# Shaping a nanobody against a Duganella response regulatory protein

The target is a response regulatory domain-containing protein from unclassified Duganella: MHSATIAPFHKQQPKSVFIIDDNAMMRSMMRLGASEAELAVLGEAATAQAGLARCMQLSPDIVLLDLGLPDGDGLELLSQIKAHSPDAFIIVVSGHNDQSVVQSAVTRGAMGFIVKPFSIGSITDALVAARRRLAARQ

The starting nanobody, numbered sequentially along its chain, is: EVQLVESGGGLVQTGGSLRLSCTASGSILRFLGMGWYRQVPGTQYELVAGIRLDGKIKYEDSVKGRFTISRDNAKNTLYLQMNSLKPEDTGMYYCAGENIYSGLDSWGQGTQVTVSS

Backbone model:
């Protein structure tokens, strides 16, 4: 779980993030949090279909994935993205956080979970943690 | 913020057993994974055993068959049953967990395990 630090002094390519949420306000908050976390936003999608297609094309390091998508099951999308990109750090965002939802997300490969409503600060903190985990490669 | 406190370490002879406990100040169901790490002074931490929220378990090769990780969700406690102990198992043992909500790691302060010949 805990791992060694790597290369603290040199500028590196920022890790990337892709945002999947059908709510424009939520996507705006997530973009701001990603910017504060020094991540490159590769794009956004408002639907499961577009989200899957773009993630397969772009191979983002981090995915912020809202479960409440209009065109499909967000947990199934999580499984599909993880199947294509096993190394992607997927953070689920949901207004539903009962243990069965969290357990299902983890079983399908989620590595983080954000409960709505959230602040830009909580999004930023989660993204910073994901960035650090990716840099450590554990 | 969840705090982790280890107990159960001590001095034991080769071939003996110890059971480590790690009690959390809150629900351990918030951790994506929890695990036991050990360190001999002057070395890096190594994962001894880990258990994920979904129940998947991983052991370091040198402890497979001798150590068993388990948890009691109702008591918010992680366990490490250590059997057939060897001098090589000597070290400071830490409980750690990765919070799925914050992404931050929680670490205990450690419990010493010393295995004498």
């Amino acid at each position: 779980m805990h791992s060694a630090t790597i290369a603290p002094f040199h500028k590196q390519q920022p890790k990337s993030v892709f945002i999947i949420d059908d709510n424009a306000m939520m996507r705006s908050m997530m973009r701001l949090g990603a910017s504060e976390a020094e991540l490159a936003v590769l794009g956004e999608a408002a639907t499961a279909q577009a989200g899957l297609a773009r993630c397969m094309q772009l191979s983002p390091d981090i995915v912020l994935l809202d479960l409440g998508l209009p065109d499909g099951d967000g947990l199934e999308l999580l499984s599909q993205i993880k199947a294509h990109s096993p190394d992607a750090f997927i953070i689920v965002v949901s207004g539903h956080n009962d243990q069965s939802v969290v357990q299902s997300a983890v079983t399908r490969g989620a590595m983080g979970f954000i409960v709505k409503p959230f602040s830009i600060g909580s999004i930023t903190d989660a993204l910073v943690a994901a960035r650090r985990r990716l840099a450590a490669r554990q | 913020e969840v705090q982790l406190v280890e107990s159960g370490g001590g001095l034991v002879q080769t071939g003996g057993s110890l059971r480590l406990s790690c009690t959390a100040s809150g629900s351990i169901l918030r951790f994506l994974g929890m695990g036991w790490y050990r360190q001999v002074p002057g070395t890096q931490y190594e994962l001894v055993a880990g258990i994920r929220l979904d129940g998947k378990i991983k052991y370091e090769d040198s402890v497979k068959g001798r150590f068993t990780i388990s948890r009691d969700n109702a008591k918010n406690t992680l366990y490490l049953q250590m059997n057939s102990l060897k001098p090589e198992d000597t070290g400071m043992y830490y409980c750690a967990g990765e919070n799925i909500y914050s992404g931050l790691d929680s670490w205990g302060q450690g419990t010493q395990v010393t295995v004498s010949s």

All structures and binding outcomes here come from computational prediction, not measurement.

## CDR2 and the base of CDR3

The first design carries L53G. The binder's L53 rests against V106 on a target helix, and its backbone hydrogen-bonds to the target's Q103. Computationally, this mutant binds less well than the starting nanobody, which stays the best design so far. It has no reliable placement on the target, probably because glycine offers nothing to cover V106 and loosens the loop.

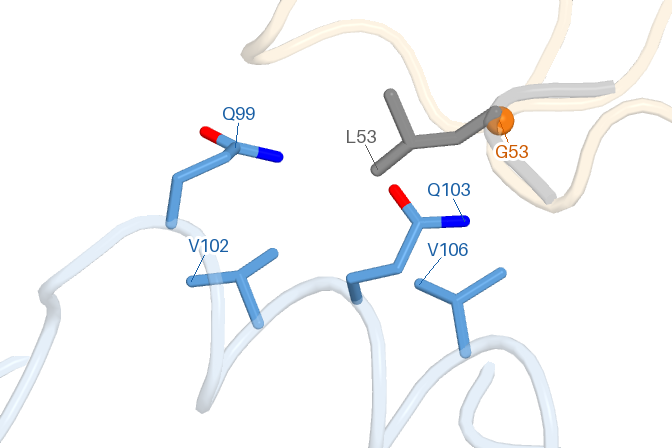
L53G is overlaid on the earlier pose, with the old side chain in gray, the new residue in orange and target residues Q99, V102, Q103 and V106 in blue. Throughout, dashed lines are the polar contacts of just the one model drawn; the text follows the consensus of the predictions, so the two can differ.

A96I and G97A change two binder residues at the base of CDR3, neither in steady contact with the target. The resulting complex is likely far looser than the starting one. Its pose is uncertain, and lost contacts cannot explain that; the extra bulk may distort the loop's footing.

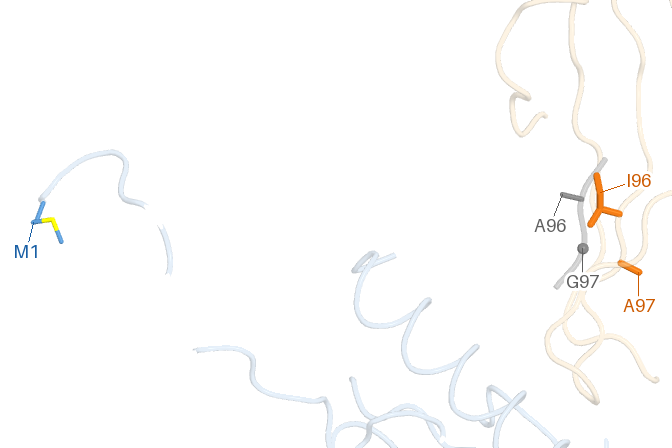
A96I and G97A are shown with the target's M1.

## Around the target's V106

L32I alters a CDR1 leucine that lies against the target's V106 and M111. With it introduced, predicted affinity falls sharply, and no dependable binding mode emerges. Isoleucine is just as large and greasy but branches closer to the backbone, which suggests that shape matters here.

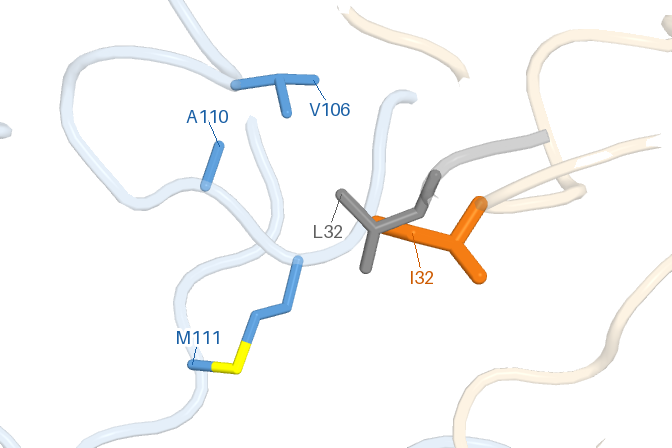
L32I is shown beside target residues V106, A110 and M111.

The next design pairs G35F with D54L. The binder's G35 has no stable target contact, while its D54 leans on the target's V106. In this binder, the pair is predicted to reduce binding greatly. The new contacts are unclear: phenylalanine could crowd the nanobody's own fold, or leucine could suit the site less well than a short polar group.

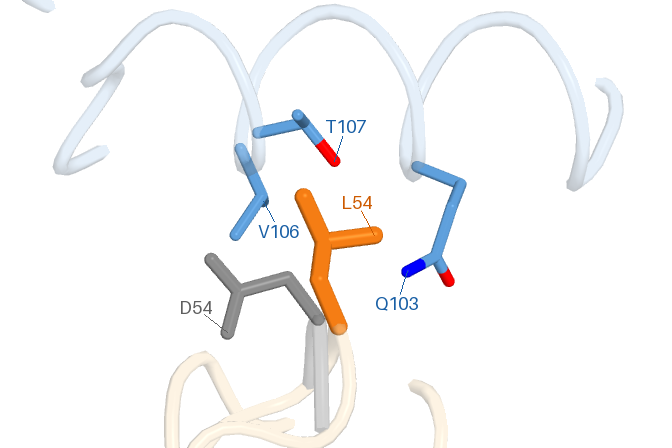
D54L is overlaid on the earlier pose near target residues Q103, V106 and T107.

## The flank of CDR3 and binder position 53

M34I and D105E come next. The binder's M34 makes no lasting contact with the target, and its D105 forms a salt bridge with the target's R133. With both mutations, the binder likely ranks above the starting nanobody, so both carry forward in the best design so far. Neither I34 nor E105 steadily touches the target, leaving the gain unexplained by contacts and impossible to assign to either. That salt bridge appears dispensable.

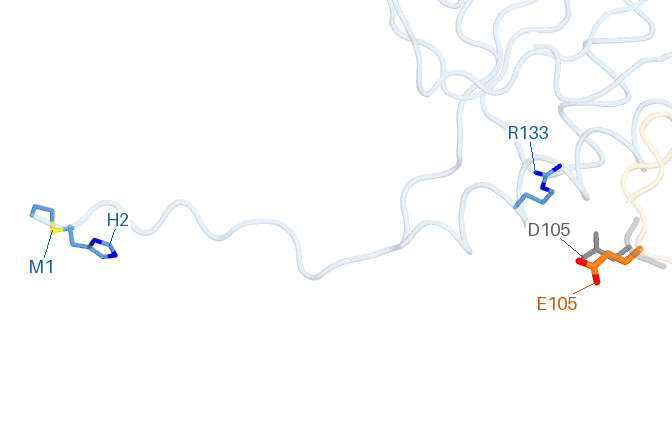
D105E is shown with target residues M1, H2 and R133.

On this background, L53M changes the binder leucine lying against the target's V106, and G103L changes a CDR3 glycine that grazes the target's A129. Together they probably impair binding severely. The complex has no trustworthy geometry. Flexible methionine may cover V106 less snugly, or CDR3 may need glycine's small size and backbone freedom.

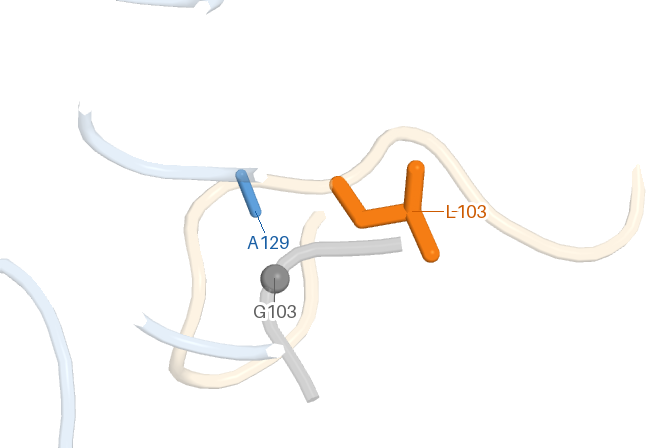
G103L is overlaid on the earlier pose next to the target's A129.

L53Y alone puts an aromatic ring at the same contact with the target's V106. Computationally, this binder compares very unfavorably with the best design so far, and it cannot be placed with confidence. Tyrosine may be too bulky where glycine was too small, pointing to a space that fits leucine.

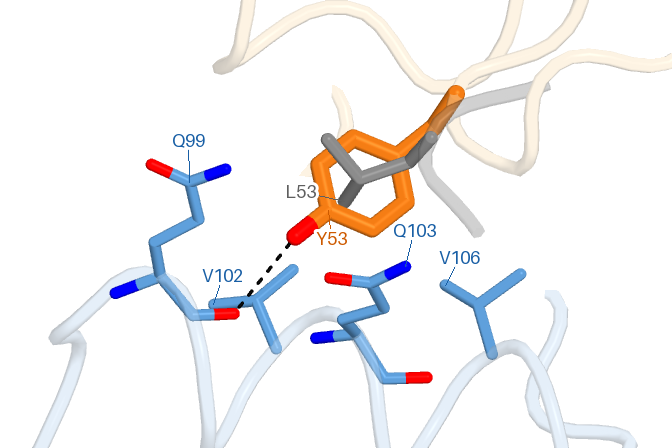
L53Y is shown with target residues Q99, V102, Q103 and V106.

S102T adds a methyl group to a CDR3 serine that brushes the target's D125, A126 and A129. The predicted complex is about as tight as before, and the best design so far keeps serine. Threonine skims the same residues, so the methyl seems to add little.

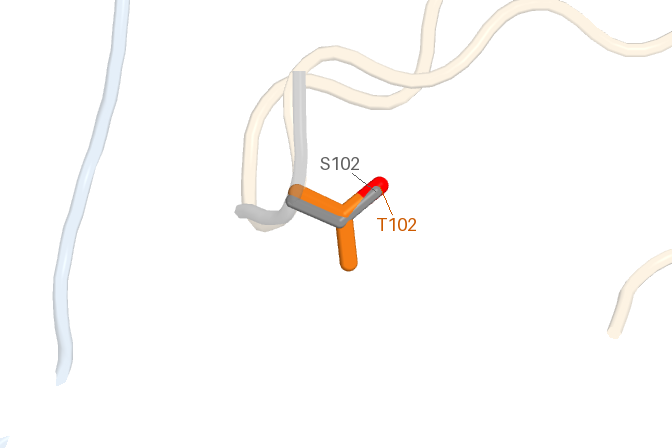
S102T is shown with no target residue close enough to draw.

## CDR1 and CDR2 along the target helix

L29S and D54N change two binder contacts with one target helix: L29 touches Q99, and D54 now lies against V106 and T107. With the pair introduced, expected affinity drops steeply. No convincing pose results. Serine gives up leucine's nonpolar surface and asparagine removes a charge, and either could be responsible.

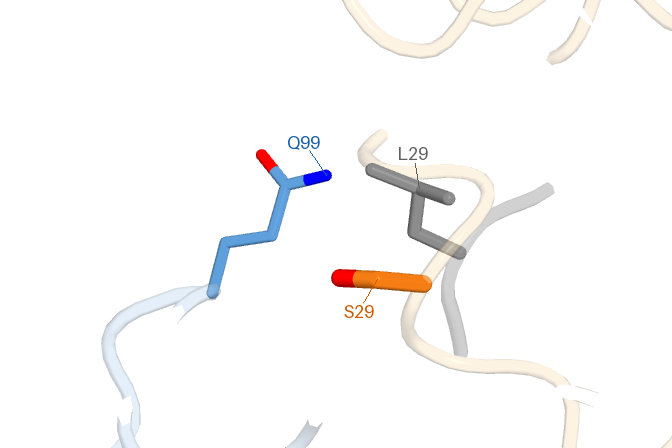
L29S is shown beside the target's Q99.

L29I and D54Y revisit those contacts with the target's Q99, V106 and T107. In this binder, they greatly reduce modelled binding, and the docking is uncertain. Position 29 stays hydrophobic, but its altered branching, or the large ring at 54, may fit the helix poorly.

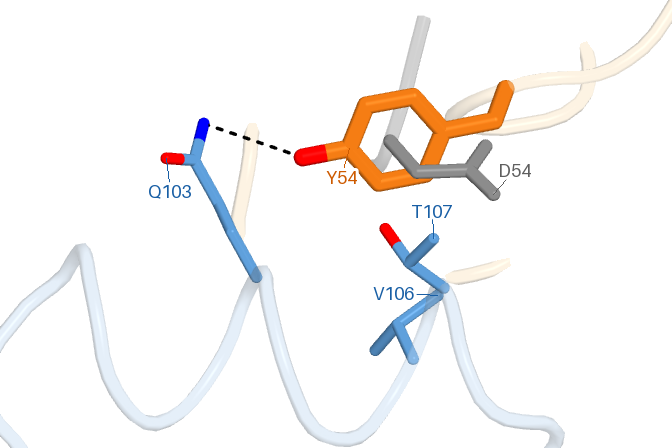
D54Y is shown with target residues Q103, V106 and T107.

G33N gives a side chain to a CDR1 glycine that has no consistent target contact. With it, the binder likely ranks above the best design so far, and G33N joins M34I and D105E. N33 makes no steady contact either, but CDR2 gains some: R52 settles against the target's V106, L53 reaches its Q103, and D54 hydrogen-bonds to its T107. Asparagine may act indirectly, by steadying CDR1 and positioning the neighboring loop.

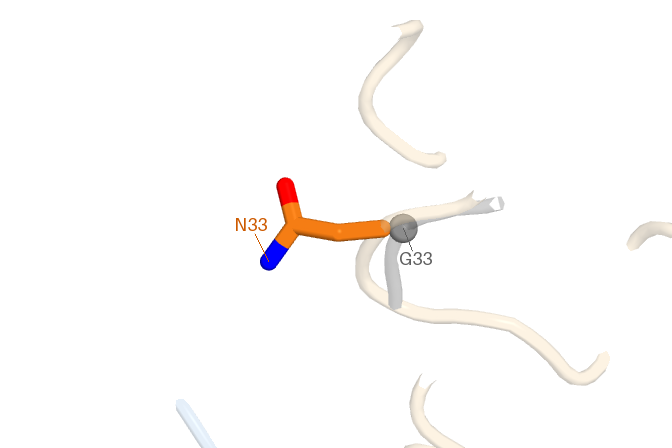
G33N is shown with no target residue within drawing distance.

## The target's strand and helix contacts

L53V shortens the binder side chain touching the target's Q103 and V106, while Y101F removes the hydroxyl from a CDR3 tyrosine lying on target strand residues F113 and V115. The combination probably weakens binding by a wide margin. Its contacts cannot be read reliably. Valine may fall short of the helix, though the missing hydroxyl could also matter.

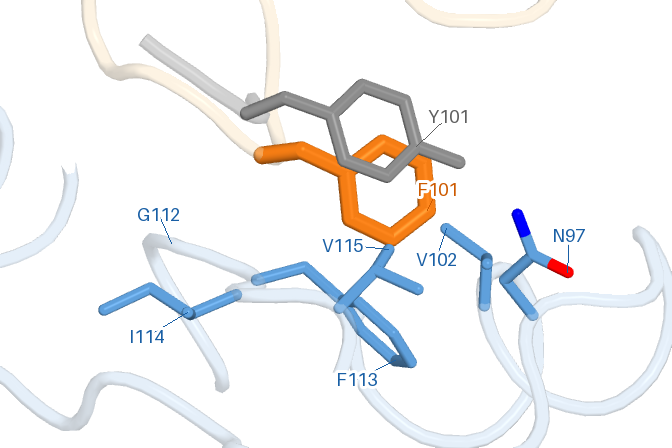
Y101F is overlaid on the earlier pose among target residues including N97, F113 and V115.

D54N returns, now with E98D. The binder's D54 touches the target's V106 and hydrogen-bonds to T107, and the binder's E98 lies against the target's R133 in a salt bridge. Computationally, this design binds far less well than the best design so far. Both new residues keep those interactions, although the binder's L53 loses touch with the target's Q103. That hardly explains so large a drop; the lost charge at 54 or the shorter reach at 98 may contribute.

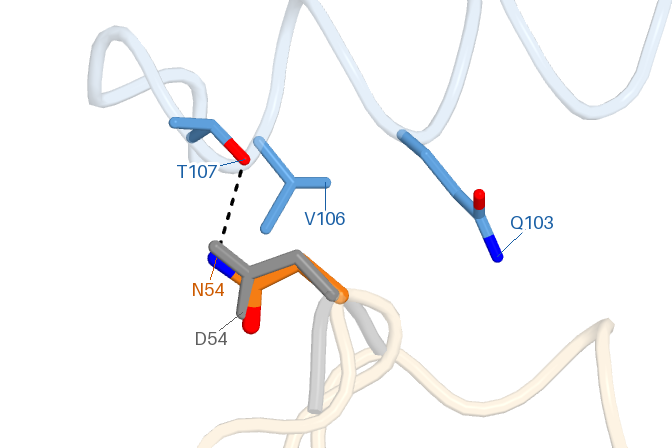
D54N is shown with target residues Q103, V106 and T107.

L29F enlarges the binder residue against the target's Q99, and D54I replaces the aspartate that meets the target's V106 and T107. The complex is likely much looser than with the best design so far, and its arrangement is unresolved. Isoleucine's side chain cannot hydrogen-bond to T107, and phenylalanine may crowd Q99.

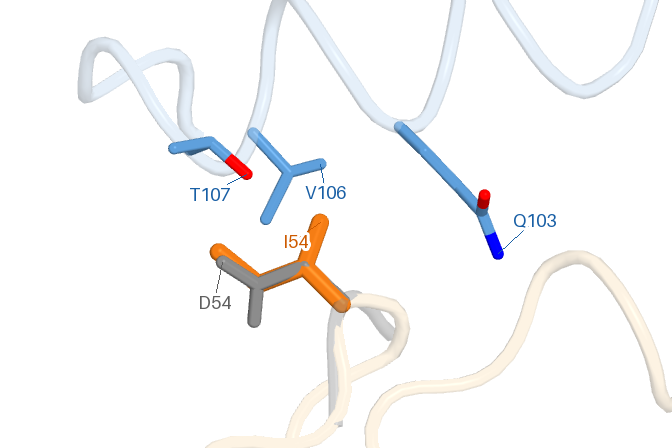
D54I is overlaid on the earlier pose beside target residues Q103, V106 and T107.

## The tip of CDR3

Y101N replaces the binder's ring on the target's F113 and V115 with a small amide. With it introduced, computed affinity falls a long way, and the nanobody finds no well-defined position. Asparagine is probably too short and polar to cover this hydrophobic patch.

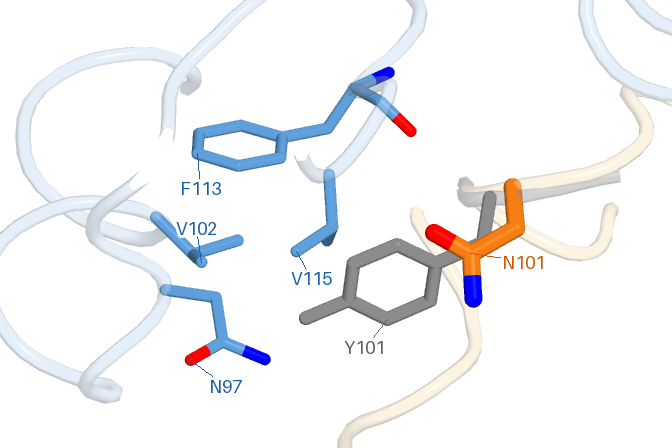
Y101N is overlaid on the earlier pose with target residues N97, V102, F113 and V115.

S102M lengthens the binder residue that skims the target's D125, A126 and A129. In this binder, it is expected to reduce binding heavily. No credible pose emerges. Since threonine is tolerated, the site may have room only for a small side chain, or may favor a hydroxyl.

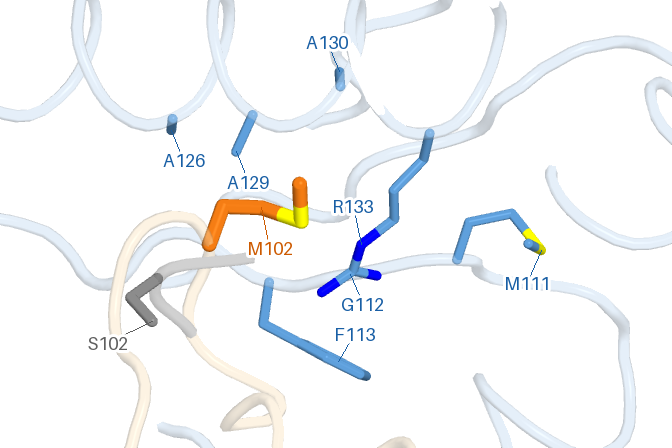
S102M is shown among target residues including F113, A126, A129 and R133.

## The whole interface

The best design overall carries G33N, M34I and D105E: EVQLVESGGGLVQTGGSLRLSCTASGSILRFLNIGWYRQVPGTQYELVAGIRLDGKIKYEDSVKGRFTISRDNAKNTLYLQMNSLKPEDTGMYYCAGENIYSGLESWGQGTQVTVSS

It is predicted to bind far better than the starting nanobody, with moderate confidence in the modelled interface.

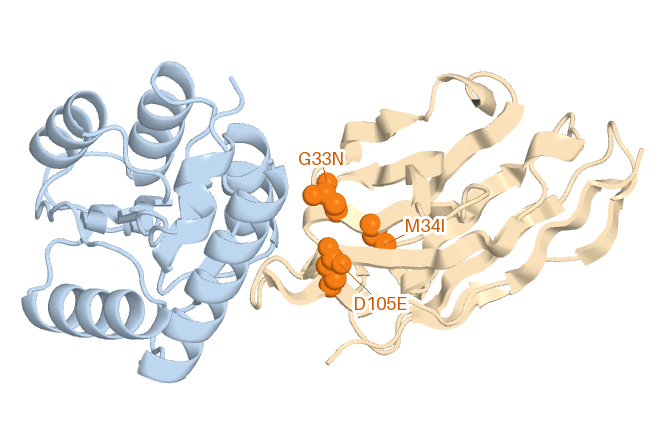
The final complex shows the target in pale blue and the binder in pale orange, with side chains that differ from the start as orange spheres.

Around the target's V106, the predictions favor leucines at binder positions 32 and 53, with R52 alongside. They also favor keeping L29 against the target's Q99 and a short, acidic D54 bonded to the target's T107, although these were only changed in paired mutations.

In CDR3, the favored design lays an aromatic Y101 over the target's F113 and V115, and extends an acidic E98 to the target's R133. The binder's hydrophobic I100, never varied, sits against the target's G112 and F113 and forms a backbone-to-backbone hydrogen bond with the latter. Binder position 102 suits a small serine or threonine.

The predictions argue against changing the binder's branching at 32, shrinking or enlarging 53, trading the ring at 101 for a small polar group, or adding bulk at 96 and 97 together or a long side chain at 102. They favor preserving the main contact residues and exploring nearby, since none of the retained mutations steadily touches the target.